# A minibinder against a putative gem-associated protein 6-like target

The target is a putative gem-associated protein 6-like protein, possibly a single domain of it, from sea cucumbers of the order Aspidochirotida. Its site combines an exposed β-strand edge, the adjoining sheet and loops, and a helical patch. The 63-residue starting binder lays a strand along that edge and sets two helices against the surrounding surface. All structures and binding outcomes here are computed rather than measured.

Target sequence: MEPVISHGESQTMNRSSESNQESFTAEQIRAMTPNNLRRFVDKTVCIKCGNNNEEASGIVYTVDPVSTSFVISNFADNQGKKSNLTVIPGHSLRLVTVTGICNEEQKQLLTEAFGNFVNSNKTPISDLESRKAELLQWFAKNRIPAQLAGEHDELIQVTDALFIEPPYQPENCLSRNEIILGKVQSLVKSMPT

Starting binder: MKDESVKDEIYKEFESFFKEFFKQFGVDVDFKFYFDDYSVEEIEEYFRKYKYTLVLWFLLWRQ

Folding the sequences together gives this model.
Amino acid sequence: MEPVISHGESQTMNRSSESNQESFTAEQIRAMTPNNLRRFVDKTVCIKCGNNNEEASGIVYTVDPVSTSFVISNFADNQGKKSNLTVIPGHSLRLVTVTGICNEEQKQLLTEAFGNFVNSNKTPISDLESRKAELLQWFAKNRIPAQLAGEHDELIQVTDALFIEPPYQPENCLSRNEIILGKVQSLVKSMPT
Amino acid sequence: MKDESVKDEIYKEFESFFKEFFKQFGVDVDFKFYFDDYSVEEIEEYFRKYKYTLVLWFLLWRQ
């Protein structure tokens, strides 16, 4: 019998050339640029995580390039208004396997679940920066010392006693002093808009 | 001190933060975090460093 090595090698090579190089280790993920991480958005994945090699599957909603955290969505219920987002912190990632691409029906479900961001008559990011600036001006107008604080200038510090977190609503005021808390919350509520 | 009880309180606090934050934009979503390998202090540090960048990237990448 002829040694049909080329047949065996061809089938092996065909399998090798069609394999499935869509798995990424945690180290590969952490080395990716933000643009490369963006490529995961709208793909379906299976993520092994933690010491027990637990698995989480779903559609990648986003990837935070600062923490290397994967945010995946699962639509087991298909209710449109109820969505579950699972956050897998970068430290917990062991392996990311791309299993496919979100189809148009799944994209529609994502849009229905999260499209209210876009349709709220607000640009959420610009709303946050605008409101932060408005509050600083409002406190200055009322002669209240306020300045930016936090590692990313994301907090408003009012005197030494109170901090205001995004989205800078009255309920986002934090203080141990109940009197100052109440007064600043009232001042925030009174801002015209 | 019971680490598991403290972790549960931290989980609920930050999951509630994200849920209430997005609710103000008309989005009703439940968040779940995989922190099996994290200590209490590591969970607190994670949220101190990243909760606002997570918010920004939730908003930025879908637009």

Substitutions always refer to the binder. Each variant is built on the running best and compared with it.

## The strand's end and the second helix

After Y34L+F58Y, the binder is predicted to hold the target about as tightly as the starting design does. L34, ending the binder's strand, keeps its backbone hydrogen bonds but loses the target's C49, E54 and I88. Y58, in the second helix, stays against the target's Y61 and V71 but leaves L85. These side-chain contacts seem dispensable, or their loss is offset. Neither substitution is kept.

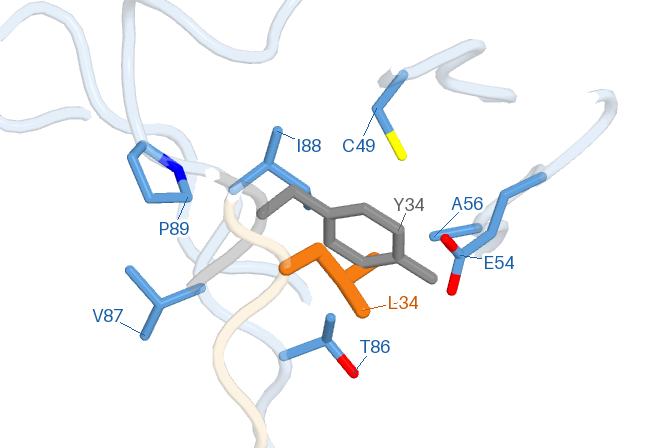
Y34L near the target's C49, T86 and I88, with the old side chain gray, the new one orange and target residues blue. These views use one predicted model apiece and draw its polar contacts as dashes; a bond that most other predictions lack is treated as absent in the text.

The F58L variant is predicted to bind more strongly, and becomes the running best. Leucine also gives up the target's L85 and retains Y61 and V71, while its backbone gains a hydrogen bond to Y61. A smaller hydrophobic side chain may let the helix settle better against the sheet.

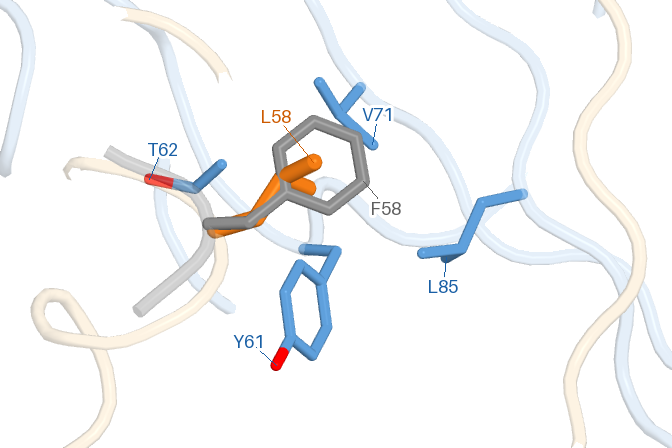
F58L beside the target's Y61, V71 and L85.

Given Y34I+W57Y, the binder is expected to bind the target better, and both are carried forward. I34 trades a hydrogen bond to the target's E54 for contact with T86, retaining C49 and I88, and the binder's K32 now forms a salt bridge with E54. Y57 covers the target's D64 and P65 as tryptophan did. Isoleucine's β-branching suits a strand, but neither substitution can be credited alone.

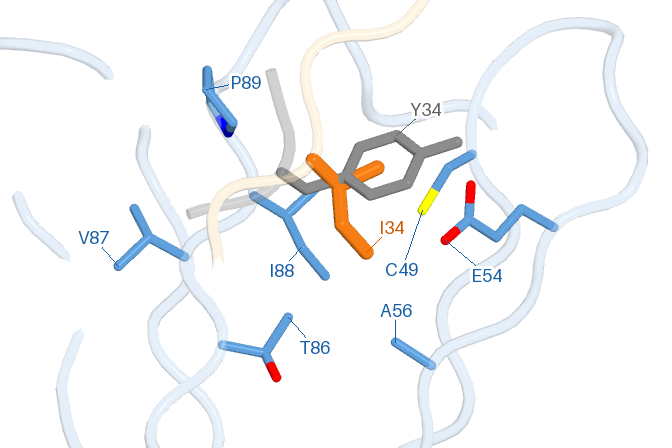
Y34I among the target's C49, E54, T86 and I88.

Predicted binding under D8E+K19E+I34F+L58F is impaired. In the binder's first helix, position 8 stays clear of the target, and E19 removes a like-charge approach to the target's K82. F34 loses the target's T86, I88 and backbone bond to S92, while F58 undoes an earlier gain. The aromatic rings are the likelier culprits, and the set is discarded.

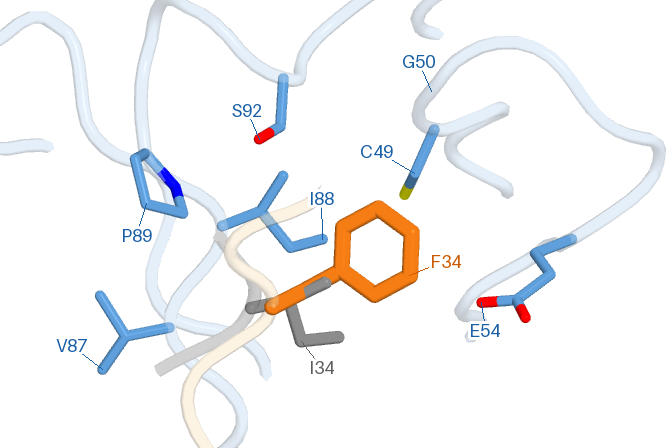
I34F near the target's C49, E54, I88 and S92.

## The loops flanking the strand

After D36N+Q63N, the binder is expected to hold on about as tightly as the running best, which stays. In the loop after the strand, N36 exchanges a hydrogen bond to the target's N51 backbone for one to E54, whose salt bridge with the binder's K32 disappears. Terminal N63 only grazes the target's T123. The polar exchanges may cancel.

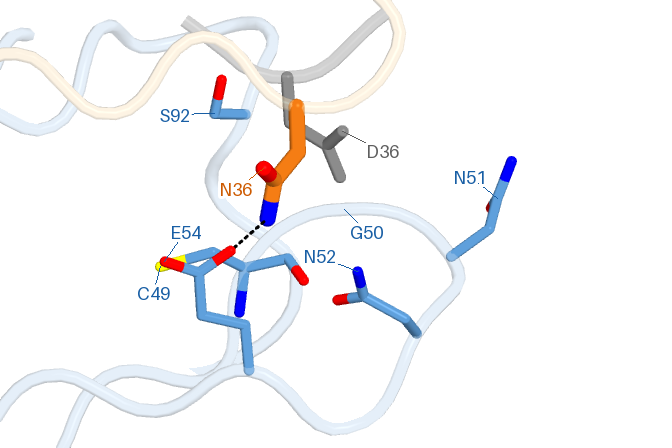
D36N beside the target's G50, N51 and E54.

The V29T+D30E+T53N+L56W variant is predicted to bind about as strongly, and is not adopted. Just before the strand, T29 gives up the target's N84 and L85 but hydrogen-bonds to S83. E30 keeps the strand pairing without the salt bridge to the target's K82. In the second helix, N53 meets the target's V66, and W56 reaches E154 as well as I125. Gains and losses appear balanced.

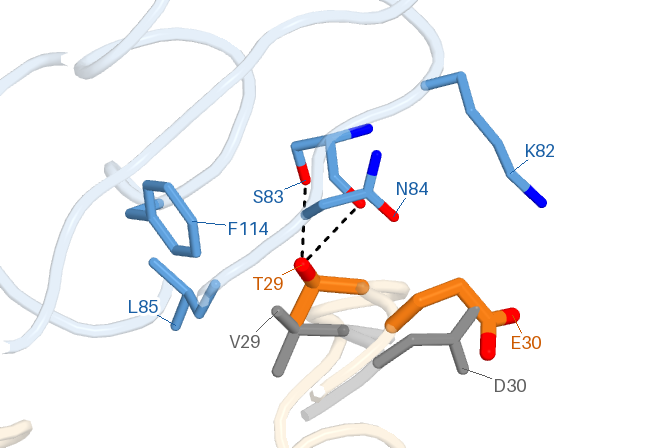
V29T and D30E near the target's K82, S83, L85 and F114.

## The helix face and the paired strand

Given L56P+L59M, the binder is expected to bind worse, so both are dropped. P56 still touches the target's I125, whereas M59 loses it and retains F117 and P124. Proline lacks the amide hydrogen that a helix needs, so backbone strain may matter more than the lost contact.

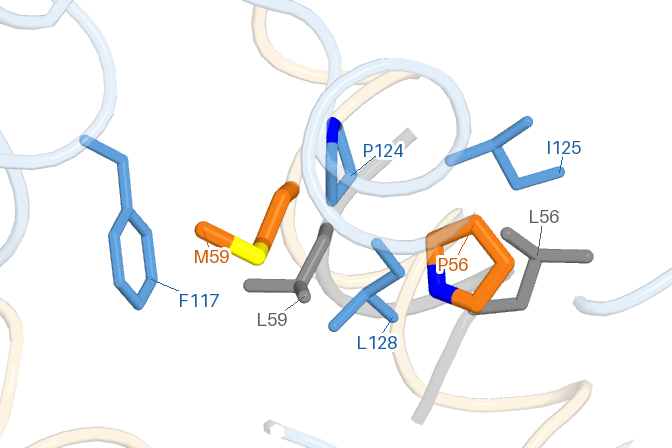
L59M and L56P near the target's F117, P124 and I125.

Modelled binding under D28Y+L54R is severely impaired, and the pair is rejected. In the loop, Y28 replaces a salt bridge to the target's K82 with simple contact. In the helix, R54 leaves the target's V87 and pairs with D64, while the binder's L58 loses the target's Y61. The new ion pair may be poor compensation for hydrophobic packing, though Y28 could share the blame.

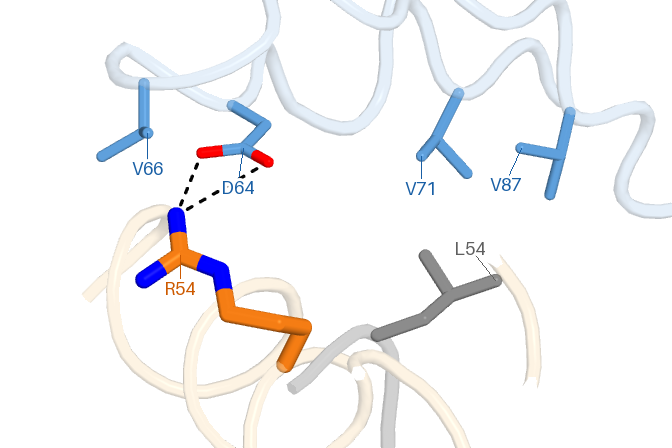
L54R among the target's D64, V66 and V87.

After F33L, the binder is predicted to hold on far more loosely than the running best, which stands. Phenylalanine in the binder's strand rests against the target's V87, which leucine scarcely reaches. The binder's D36 also loses the target's G50 and N51. The ring probably fills space that supports both the interface and the next loop.

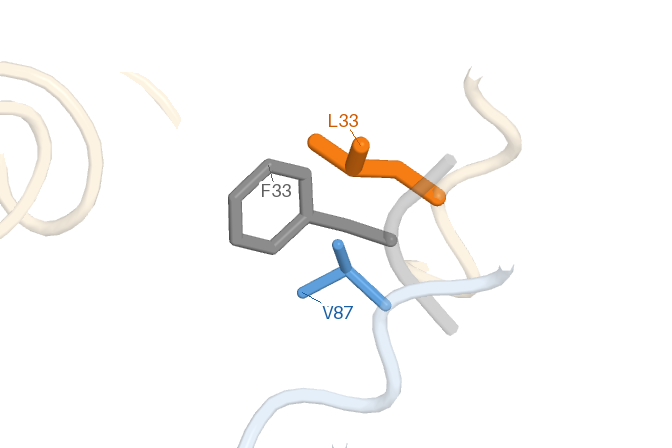
F33L opposite the target's V87.

The Y52R+Y57L variant is predicted to bind less strongly, and is set aside. R52 keeps the target's E154 but loses E165 and P166, forming no salt bridge despite the nearby acids. L57 keeps the target's D64 and trades P65 for T62. Aromatic rings stack well against proline, so either loss could contribute.

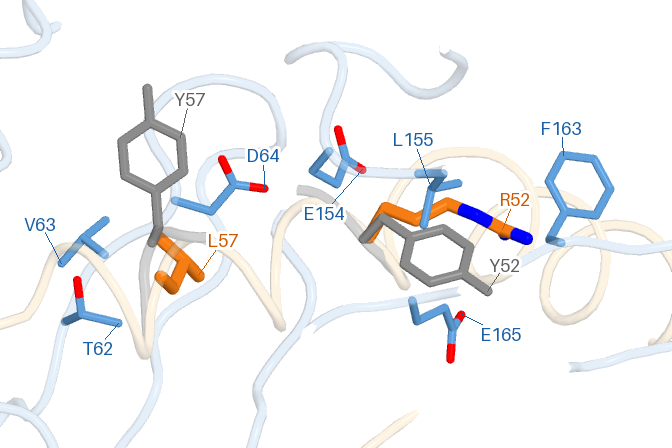
Y57L and Y52R near the target's T62, D64, E154 and E165.

Given D30L, the binder is expected to bind worse, so aspartate stays. Leucine preserves the backbone pairing and touches the target's K82 and N84, but cannot form the K82 salt bridge. The E30 variant lost that bridge without an overall penalty, so a hydrophobic group in polar surroundings may be the larger problem.

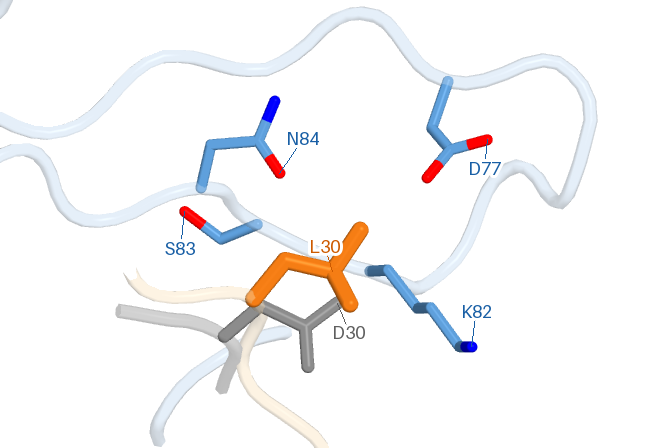
D30L beside the target's K82, S83 and N84.

Computed binding under F22A+V29A+L54E+L59I is greatly impaired, and none is kept. A22, in the first helix, loses the target's F117; A29 loses N84; and I59 loses P124 and I125. The binder's new E54 abandons the target's V87 and, although it hydrogen-bonds to S67 and S69, sits near the like-charged D64. Repulsion and reduced hydrophobic coverage are both plausible causes.

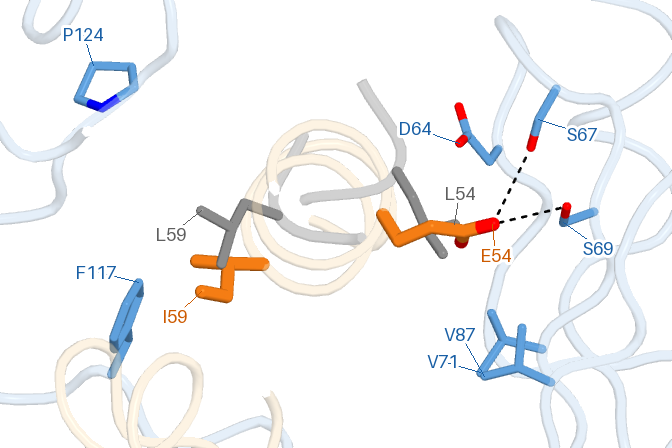
L54E and L59I near the target's D64, S67, S69, V87 and F117.

After F31L+Y50V+T53I+L56I, the binder is expected to hold on far more loosely, and the running best is unchanged. In the strand, L31 retains the target's L85. In the helix, V50 loses firm contact with the target's V66 and S67, I53 meets H152, and I56 keeps I125. Losing aromatic bulk may hurt, as may adding β-branched residues to a helix.

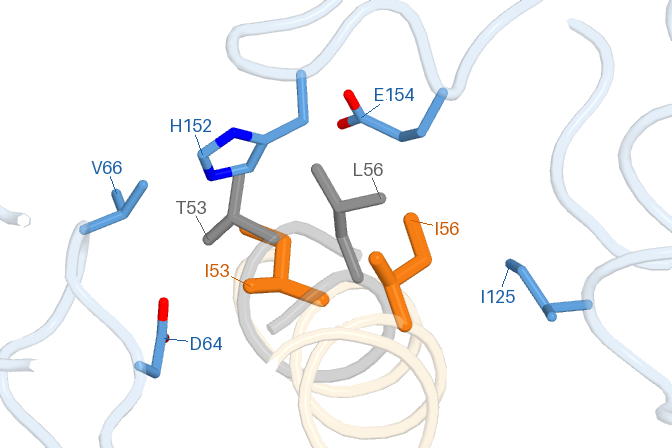
T53I and L56I near the target's V66, I125 and H152.

## The helical patch and the strand's side chains

The F25L+R62L variant is predicted to bind about as strongly, and is not retained. L25, in the first helix, keeps the target's F117 but loses P124. Near the binder's C-terminus, L62 gives up a salt bridge to the target's D42 and a hydrogen bond to the Y61 backbone, but still lies against Y61 and gains V118. Hydrophobic contact may replace the polar bonds.

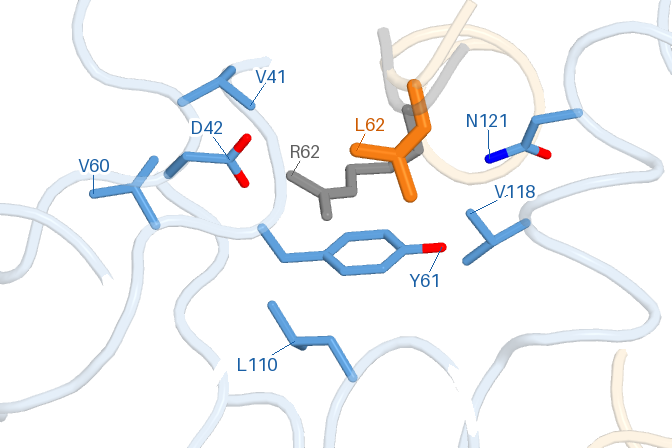
R62L among the target's D42, Y61 and V118.

Given L60I, the binder is expected to bind no differently, and leucine stays. Isoleucine firms up a glancing contact with the target's I125, which suggests that closer packing at this end of the helix adds little.

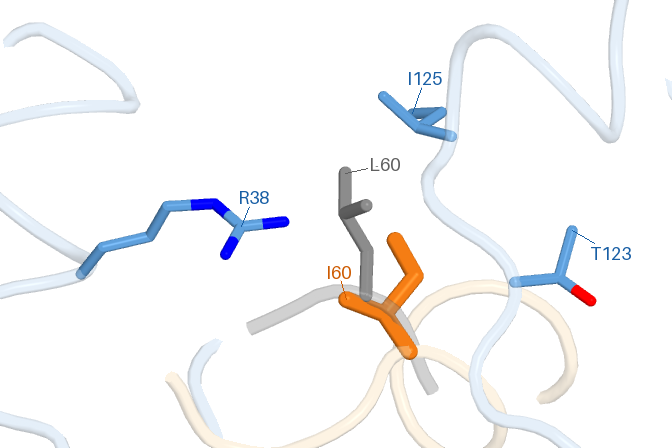
L60I near the target's R38, T123 and I125.

Predicted binding under F25H+K32R+E42A+L59E is improved, and all are kept. H25 retains the target's F117 and exchanges P124 for a hydrogen bond to S120. R32 preserves the strand pairing and the salt bridge to the target's E54, adding contact with T86. A42 makes no steady contact, and E59 retains only the target's F117. The binder's F21 gains F117, and its F22 gains the target's L85 and F114. This closer seating of the first helix may explain the gain, but no single substitution is isolated.

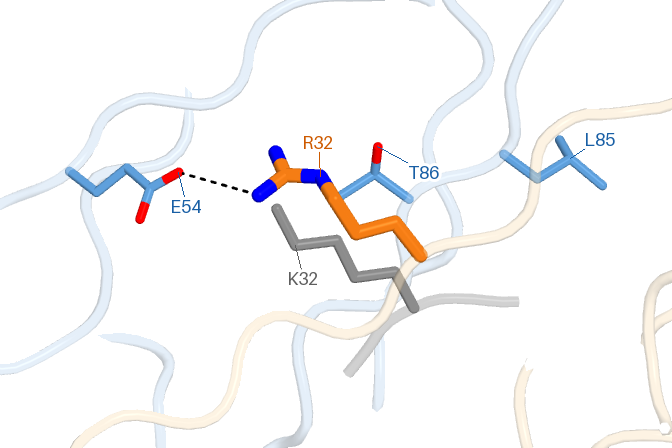
K32R beside the target's E54, L85 and T86.

## The complete interface

The best design overall carries F25H+K32R+Y34I+E42A+W57Y+F58L+L59E. It is predicted to bind far better than the start, with a confidently modelled interface.

Final binder: MKDESVKDEIYKEFESFFKEFFKQHGVDVDFRFIFDDYSVEAIEEYFRKYKYTLVLYLELWRQ

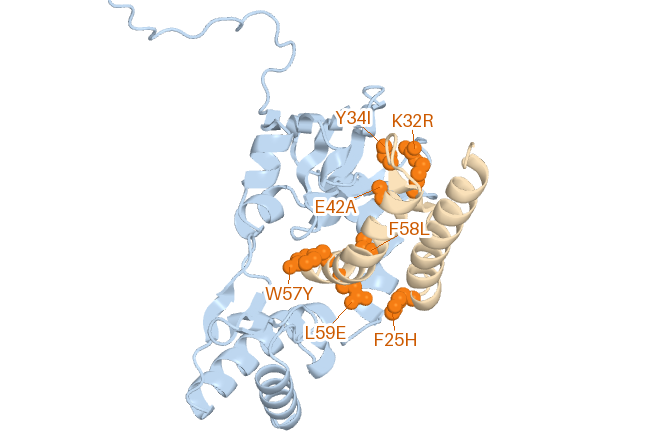
The final complex, with the target pale blue, the binder pale orange and side chains that differ from the start shown as orange spheres.

The predictions favor a binder strand whose backbone pairs with the target's S83, L85 and V87. Along it, they favor an acid at binder position 30 near the target's K82, a base at 32 facing E54, and phenylalanine at 33 over V87. Isoleucine at 34 is supported only in combination.

In the binder's second helix, the clearest predicted preference is leucine over phenylalanine at 58. Combined variants also support a hydrophobic residue at 54 and aromatics at 50, 52 and 57. In the first helix, the binder's F21 and F22 cover the target's F117, while positions 25 and 59 can accommodate polar side chains.

The predictions argue against shrinking the binder's F33 or placing leucine at 30 and, less directly, against either charge at 54, proline at 56 or additional β-branched residues in the second helix.